# Review of a minibinder against the Marinovum algicola nuclease

The target is a nuclease from Marinovum algicola.

Target sequence: MNARKTILMTALTLCAGLPVAAAETLRGEIWAYVHPDDGYAEALDSVRVADQRVRLANIDNVQMSDRDARRALRAIDNSIGGKPAVCRITHIDGKGRLNGTCKIGQWDVGDILVKAGYAFHR

Starting binder sequence: SELEEKVEKLTPEEAFDFMPDIDKEYEKLKAEGKQPPDKLEKNADELAGMVILYAIGSATKKQLKKKLKKFLYG

Computed backbone of the complex, before any changes:
């Protein structure tokens, strides 16, 4: 304990504590994310789990037409839609969106989207 | 067809590599105009979903082949 005047160490501990995620776990059925205010291509960086948008932190958008994006979203629902997912939320961005990573079984959902050609890895 | 022969030998580990083949064949079938456009698009999207399911171990090759035939011959 000491050093007693641990005040100094407390400040350092706060800095060292930054890597500890205040991660929240979100569990539920996964679906493609669709919202009237977002373009379909913008929606491809996200999924909906437990009726909440999760922006997948490990991917970036692919530039594609509105039609190709709609087709990709449909393929996502036709494959992984309705499966139980577990998402680890790492932060909330400046737009108030939950950001994190999601898994279905052993598979990272971001990895699936990249392998399918719907996203890039960040 | 070439795609049916390719799927016969396709492993789950290789399955994502089949996605560009679907896109290419979709444009070919669309240009041929022999299937209703909305149905062809729906079948292509279902096939893409089935490829993903096969890749992650959630569907069988038999299921993949069935979706491929529906897409090709609709």
């Amino acid at each position: 304990m000491n050093a007693r005047k641990t005040i100094l160490m407390t400040a350092l501990t706060l800095c060292a504590g930054l890597p500890v995620a205040a991660a929240e776990t979100l569990r539920g059925e996964i679906w493609a994310y669709v919202h009237p205010d977002d373009g379909y291509a913008e929606a491809l960086d996200s999924v909906r789990v437990a009726d909440q948008r999760v922006r997948l932190a490990n991917i970036d958008n692919v530039q594609m037409s509105d039609r190709d994006a709609r087709r990709a979203l449909r393929a996502i629902d036709n494959s992984i839609g309705g499966k139980p997912a577990v998402c680890r939320i790492t932060h909330i961005d400046g737009k108030g969106r939950l950001n994190g990573t999601c898994k279905i079984g052993q598979w990272d959902v971001g990895d699936i989207l990249v392998k399918a050609g719907y996203a890039f890895h960040r | 067809s070439e795609l049916e022969e390719k799927v016969e030998k396709l492993t789950p580990e290789e399955a994502f590599d089949f996605m560009p083949d679907i896109d290419k064949e979709y444009e070919k079938l669309k240009a041929e105009g022999k299937q209703p456009p909305d149905k062809l698009e729906k079948n292509a999207d279902e096939l893409a979903g089935m490829v993903i399911l096969y890749a992650i171990g959630s569907a069988t090759k038999k299921q993949l082949k069935k979706k491929l035939k529906k897409f090709l011959y609709g």

Every structure and binding outcome here comes from prediction, and none has been measured.

## 1. M19V, D45Q and I52Q

As a result of M19V, D45Q and I52Q, much predicted affinity is lost, and the starting design stays. In that design, binder Met19 packs against target Ala116 and Tyr118, Asp45 forms salt bridges with target Arg71 and Arg74, and Ile52 rests on target Ser79 and Ala116. The variant cannot be placed reliably on the target. Losing both charge and nonpolar surface is a plausible cause, though no single swap can be blamed.

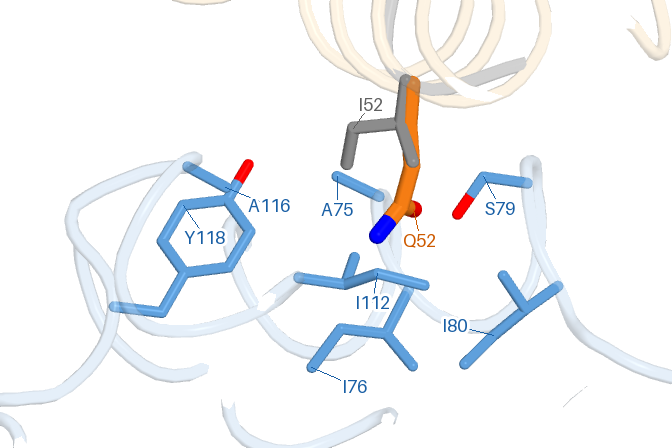
I52Q laid onto the earlier design's pose, with the old side chain gray, the new one orange, and target residues including Ser79, Ile112 and Ala116 blue. Dashes in these pictures mark polar contacts in a single prediction; some don't hold up in repeat predictions, and the text doesn't count them.

## 2. Y26L, D45T and A55R

The consequence of Y26L, D45T and A55R is greatly weakened predicted binding, so none is kept. Binder Leu26 lacks the tyrosine's hydrogen bond to target Arg67 and only grazes Arg71. Binder Thr45 still lies against target Arg71 and Arg74 but cannot pair with their charges. Binder Arg55 gains packing on target Trp107, while binder Phe16 loses it. The weaker hold on the arginines may outweigh the new contact.

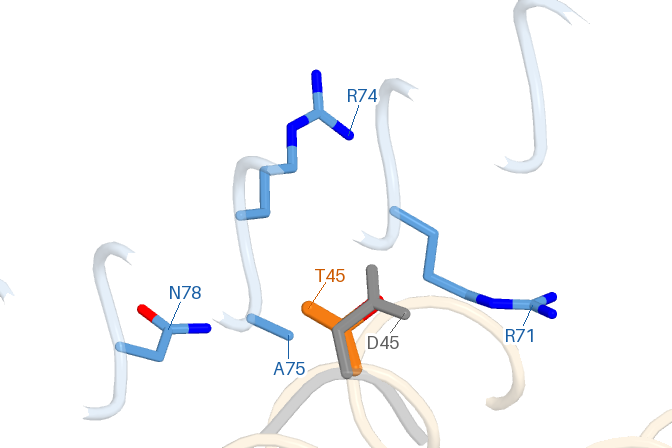
D45T beside target Arg71, Arg74, Ala75 and Asn78.

## 3. D45N

The binder with D45N is a far weaker predicted hit than the starting design, and the swap is dropped. Binder Asn45 keeps the packing against target Arg71 and Arg74 but loses the salt bridges. Binder Glu41 also loses its bridges to target Arg67 and Arg74, although binder Asp23 now pairs with Arg71. Since asparagine is nearly the same shape as aspartate, the negative charge appears to be what matters.

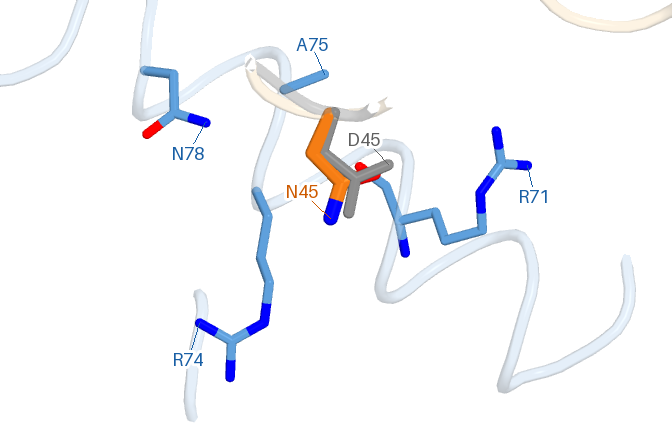
D45N with target Arg71, Arg74, Ala75 and Asn78.

## 4. I56V

As a result of I56V, predicted affinity falls steeply, and the starting design stands. Binder Ile56, on helix 3, sits against target Trp107 and Ile112, whereas the valine variant has no dependable bound arrangement. Valine is only one carbon smaller, which suggests that this position needs reach to meet the target's hydrophobic patch.

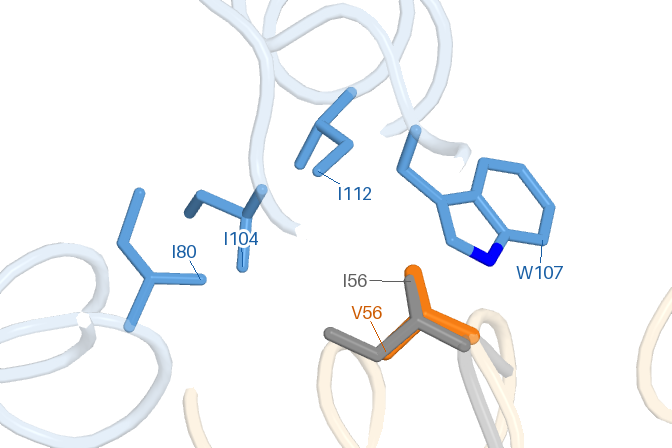
I56V facing target Ile80, Ile104, Trp107 and Ile112.

## 5. K30V, I52T and L53M

The consequence of K30V, I52T and L53M is much weaker modelled binding, and the variant is set aside. Binder Lys30 lies near the like charge of target Arg67, Ile52 contacts target Ser79 and Ala116, and Leu53 also meets Ser79. The variant's placement is uncertain. A smaller, more polar residue at 52 could cost more than relieving the repulsion gains, but the swaps are not separated.

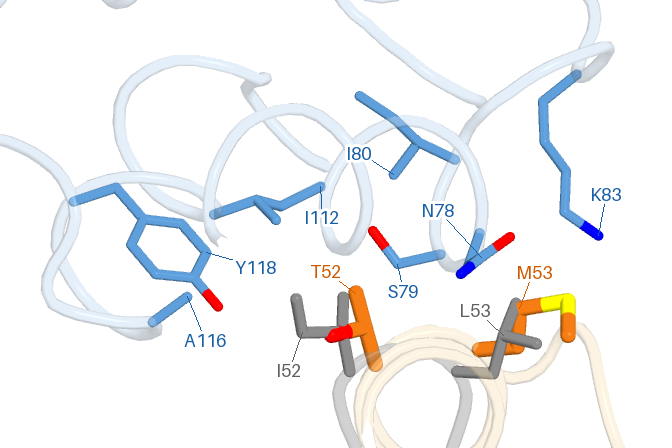
I52T and L53M near target Ser79, Lys83 and Ala116.

## 6. I56M

The binder with I56M is a stronger predicted hit than the starting design and becomes the best design so far. Binder Met56 retains the contacts with target Trp107 and Ile112, extends to Ile80, and adds a backbone hydrogen bond with Trp107. Binder Phe16 slips off that tryptophan. The longer, unbranched side chain probably follows the hydrophobic surface more closely, consistent with the poor showing of the shorter valine.

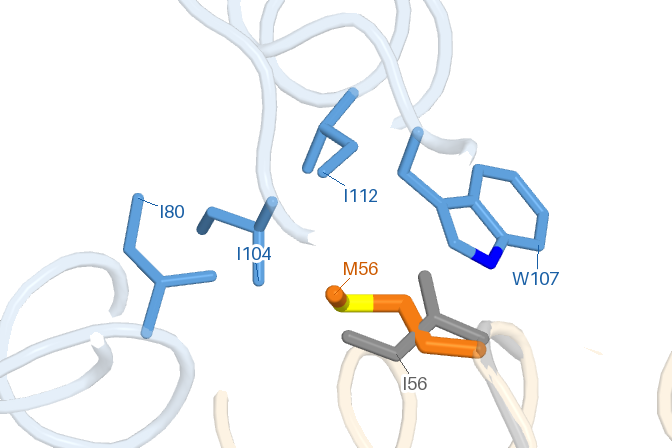
I56M among target Ile80, Ile104, Trp107 and Ile112.

## 7. F16Y, M19L and G49L

As a result of F16Y, M19L and G49L, a great deal of computed affinity is lost, so the Met56 design stays. There, binder Phe16 lies on target Lys115 and Ala116, Met19 meets the same alanine, and Gly49 skims target Ala75, Asn78 and Ser79. No convincing complex emerges for the variant. A leucine replacing glycine may hold helix 3 away from the target, although the other swaps could contribute.

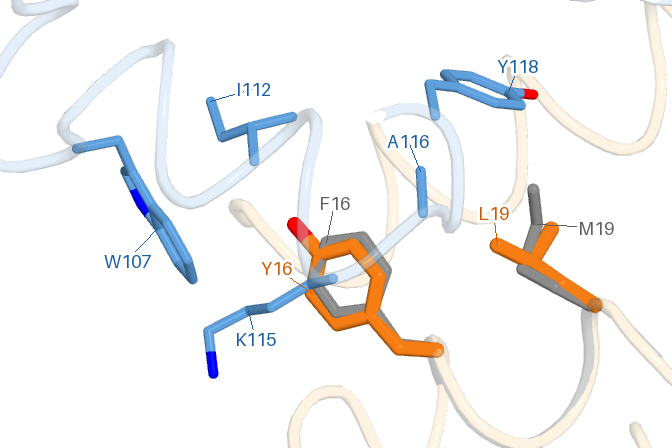
F16Y and M19L laid onto the earlier design's pose, near target Trp107, Lys115, Ala116 and Tyr118.

## 8. D45L, I52L and L53K

The consequence of D45L, I52L and L53K is sharply weakened predicted binding, and all are discarded. They remove the binder acid that pairs with target Arg71 and Arg74 and alter the side chains covering target Ser79 and Ala116. The new contacts cannot be assigned with confidence. Given the D45N result, the missing charge might be enough to explain the drop, so little is learned about the other swaps.

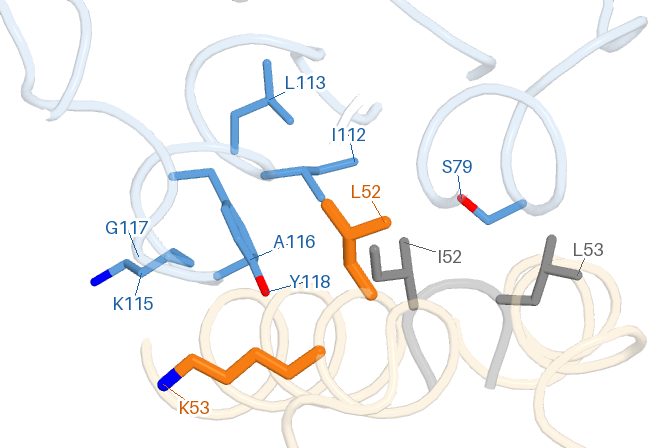
I52L and L53K with target Ser79, Ile112, Ala116 and Tyr118.

## 9. F16Y, E41L and S58D

The binder with F16Y, E41L and S58D is predicted to be comparable to the best design so far, which is retained. Binder Tyr16 contacts target Lys115 and Ala116 as phenylalanine does. Binder Leu41 stays against target Arg71 but gives up salt bridges to Arg67 and Arg74, while Asp58, in a binder loop, pairs with target Lys83. Gains and losses may cancel. Tyrosine seems tolerable at 16, shifting suspicion in variant 7 toward M19L or G49L.

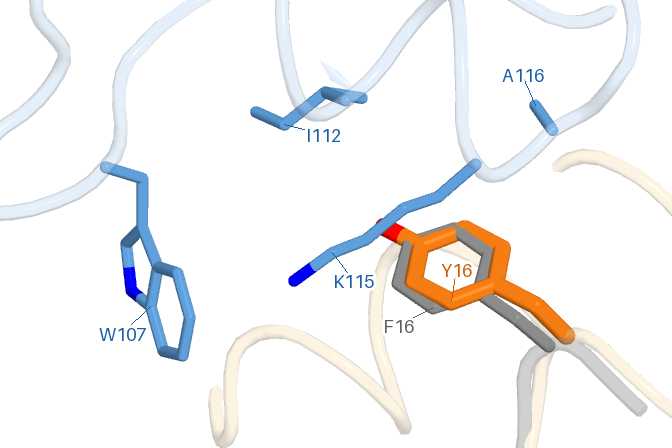
F16Y beside target Trp107, Ile112, Lys115 and Ala116.

## 10. D38G, E41S and M56F

As a result of D38G, E41S and M56F, expected affinity drops heavily, and nothing is carried forward. Binder Asp38 has no stable target contact, Glu41 engages the target's arginines, and Met56 fits against target Ile80, Trp107 and Ile112. The variant finds no reliable position. A rigid ring may fit poorly where methionine bends, and glycine may loosen helix 3, but neither idea is tested alone.

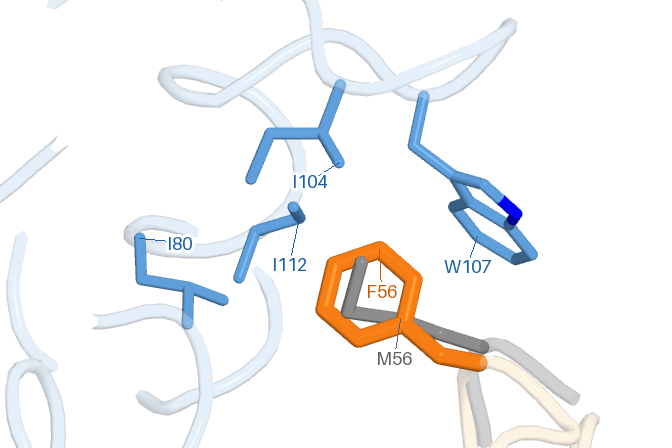
M56F facing target Ile80, Ile104, Trp107 and Ile112.

## 11. D17G, M19I and Y26F

The consequence of D17G, M19I and Y26F is strengthened predicted binding, and these helix 2 swaps join Met56 in the best design so far. Their own contacts do not explain the gain: binder position 17 still has no steady partner, 19 still meets target Ala116, and 26 still meets target Arg71. Elsewhere, binder Phe16 returns to target Trp107 and binder Asp23 forms a salt bridge with Arg71. The swaps may together let the helix sit better.

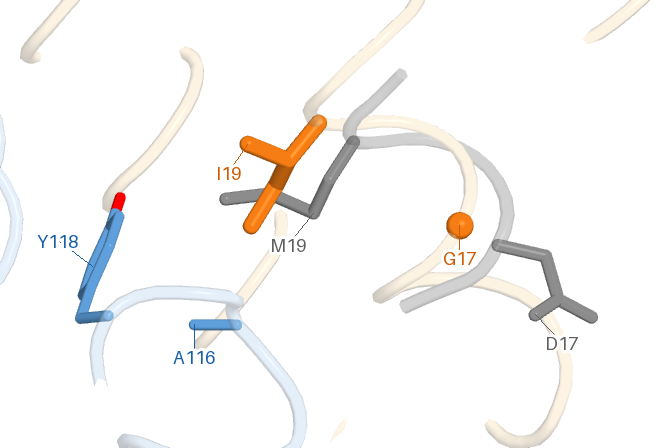
M19I and D17G with target Ala116 and Tyr118.

## 12. S58Q

The binder with S58Q is a comparable hit to the best design so far in the prediction, so serine stays. Binder Ser58 only brushes target Lys83, whereas glutamine reaches it with a hydrogen bond. A polar contact from this loop probably earns little because water can satisfy the same groups.

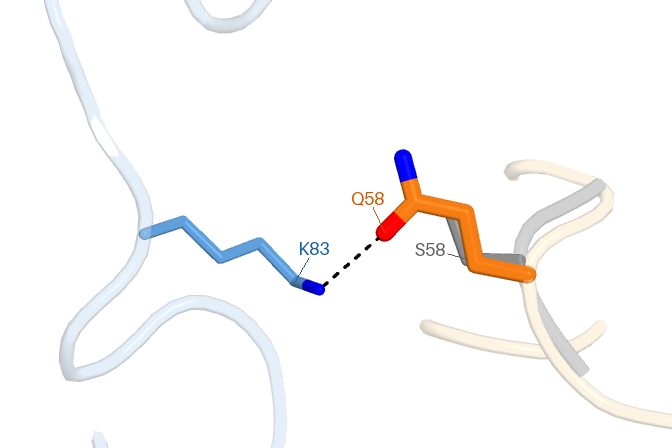
S58Q next to target Lys83.

## 13. F16D

As a result of F16D, predicted affinity is greatly reduced, and the swap is rejected. Binder Phe16 spreads across target Trp107, Lys115 and Ala116, and with aspartate there is no trustworthy model of the complex. Despite the nearby lysine, this site seems to want a broad nonpolar face, which tyrosine also offers and a small acid does not.

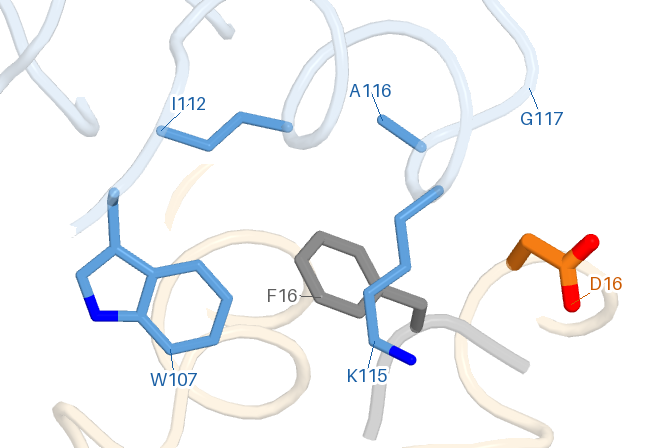
F16D near target Trp107, Ile112, Lys115 and Ala116.

## 14. E46N, L53Y and M56Q

The consequence of E46N, L53Y and M56Q is far weaker computed binding, leaving the best design so far unchanged. Binder Glu46 has only a glancing contact with target Asn78, Leu53 rests on target Ser79, and Met56 occupies the hydrophobic patch. How the variant would sit is unresolved. Glutamine has roughly methionine's length but a polar tip, making it a reasonable, unproven suspect.

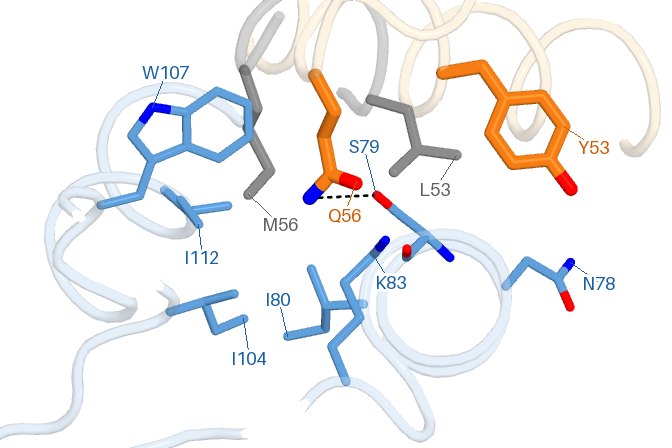
M56Q and L53Y with target Ser79, Ile80, Lys83, Trp107 and Ile112.

## 15. F16Q, A48I and M56L

The binder with F16Q, A48I and M56L is a much weaker predicted hit than the best design so far and is not adopted. Binder Phe16 and Met56 both contact target Trp107, while binder Ala48 lightly touches target Ala75 and Tyr118. The variant yields no credible bound structure. The missing ring at 16, crowding at 48 and shorter reach at 56 could each play a part.

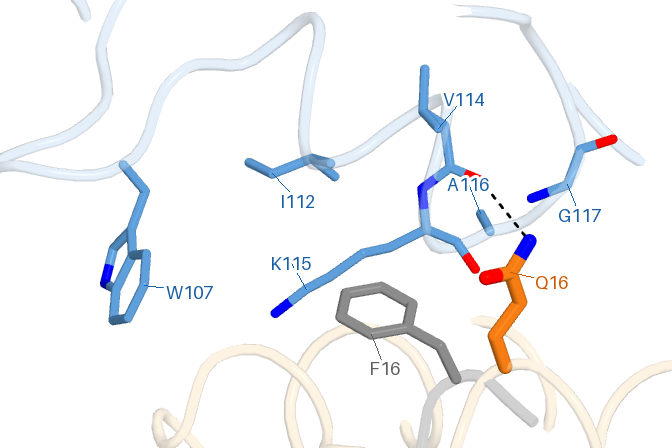
F16Q beside target Trp107, Ile112, Lys115 and Ala116.

## 16. D23N, K30L and A44S

As a result of D23N, K30L and A44S, predicted affinity is gained, and this variant becomes the best design so far. Binder Asn23 trades a salt bridge with target Arg71 for a hydrogen bond, and binder Ser44 hydrogen bonds to the same arginine, which alanine hardly reaches. Binder Leu30 removes a positive charge near target Arg67. Less repulsion and a better polar fit may together outweigh the costs: binder Glu27 now lies near the like charge of target Asp68, and binder Ile52 leaves target Ala116.

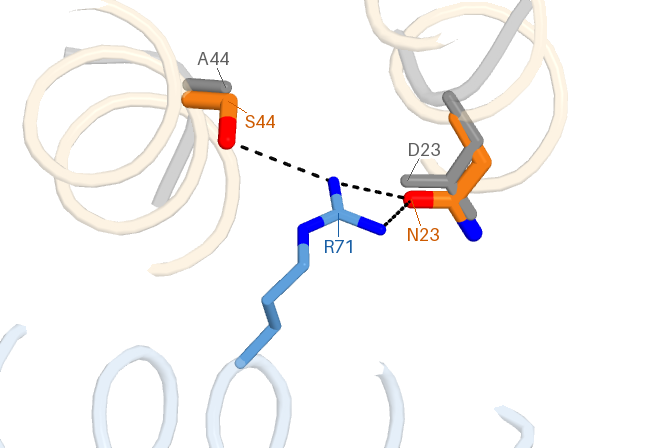
D23N and A44S around target Arg71.

## 17. F26Y, K39T and S44Q

The consequence of F26Y, K39T and S44Q is weakened predicted binding, and the swaps are dropped. Binder Tyr26 keeps the packing on target Arg71, Gln44 keeps a hydrogen bond to it, and position 39 has no lasting target contact either way. Binder Asn23 loses its hydrogen bond to Arg71, though binder Ile52 regains target Ala116. The larger side chains may disturb the arrangement around the arginine.

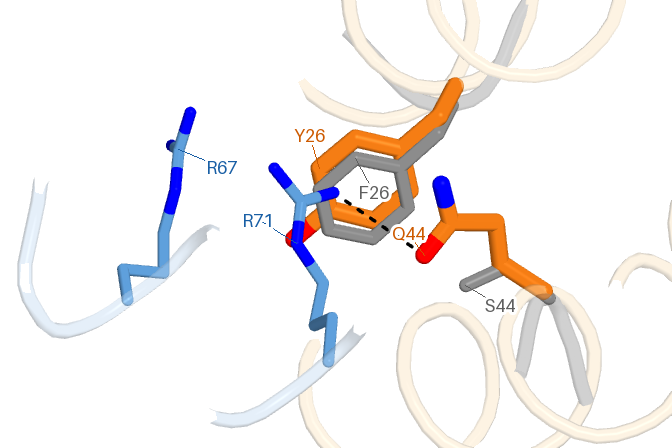
F26Y and S44Q with target Arg67 and Arg71.

## 18. L53Y

The binder with L53Y is a weaker predicted hit than the best design so far, so leucine stays. Binder Leu53 lies against target Ser79, whereas tyrosine leans on target Lys83 instead. Binder Ile52 recovers its contact with target Ala116, without making up the difference. The ring may be too bulky to sit where leucine does.

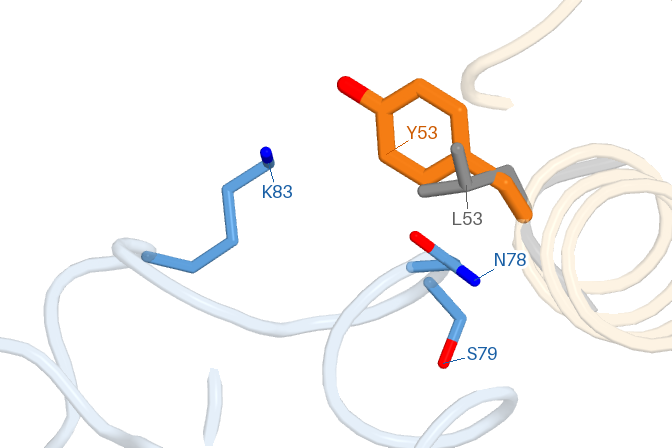
L53Y near target Asn78, Ser79 and Lys83.

## 19. E27D, G49E and I52L

As a result of E27D, G49E and I52L, much modelled affinity is lost, and none is kept. Binder Glu27 forms a salt bridge with target Arg67, Gly49 skims target Ala75, Asn78 and Ser79, and Ile52 sits on that serine. The variant has no well-defined placement. Like variant 7, it adds bulk at 49 where there may be little room, but the shortened acid or reshaped residue 52 could also be responsible.

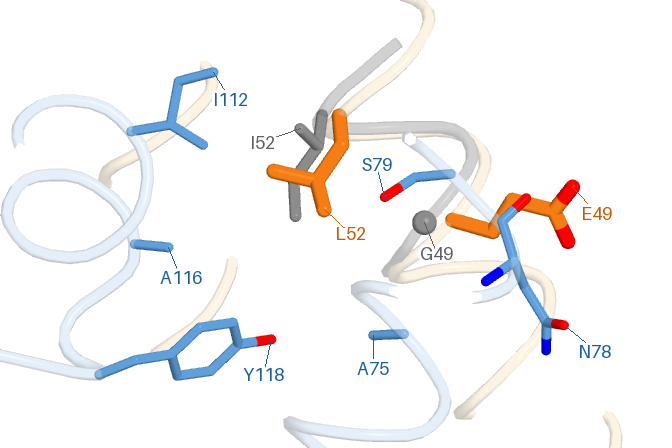
I52L and G49E with target Ala75, Asn78, Ser79 and Ala116.

## The resulting design

The best design overall is variant 16, which carries D17G, M19I, D23N, Y26F, K30L, A44S and I56M. It is predicted to bind far better than the starting design, and its interface is modelled with confidence.

Final binder sequence: SELEEKVEKLTPEEAFGFIPDINKEFEKLLAEGKQPPDKLEKNSDELAGMVILYAMGSATKKQLKKKLKKFLYG

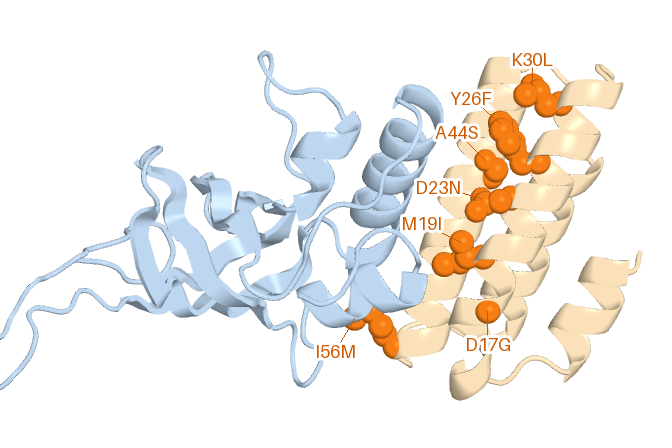
The whole final complex, with the target pale blue, the binder pale orange, and side chains that differ from the start as orange spheres.

## What this target wants from a binder

The predictions favor nonpolar cover for target Ile80, Trp107, Ile112 and Ala116. On the binder, that means a long, flexible methionine at 56 and an aromatic ring at 16, supported by Ile19. Binder Ile52 and Leu53 continue the aliphatic surface over target Ser79.

At the target's arginines, they favor a negative charge at binder position 45. Binder Asp45 pairs with target Arg71, packs against Arg74 and makes a backbone hydrogen bond with Asn78. Binder Phe26 and the compact polar Asn23 and Ser44 surround Arg71, while neutral Leu30 replaces a lysine near target Arg67, though these are supported only by grouped swaps. Binder Glu27 pairs with Arg67, and binder Glu41 with target Arg70 and Arg74, although Glu41 is replaceable in one combination.

The clearest things to avoid are removing the charge at binder position 45, shortening 56 and putting an acid at 16, with a smaller predicted penalty for tyrosine at 53. Enlarging Gly49 or replacing Ile52 looks risky, but neither is tested alone. New polar contacts from position 58 to target Lys83 bring no clear predicted gain.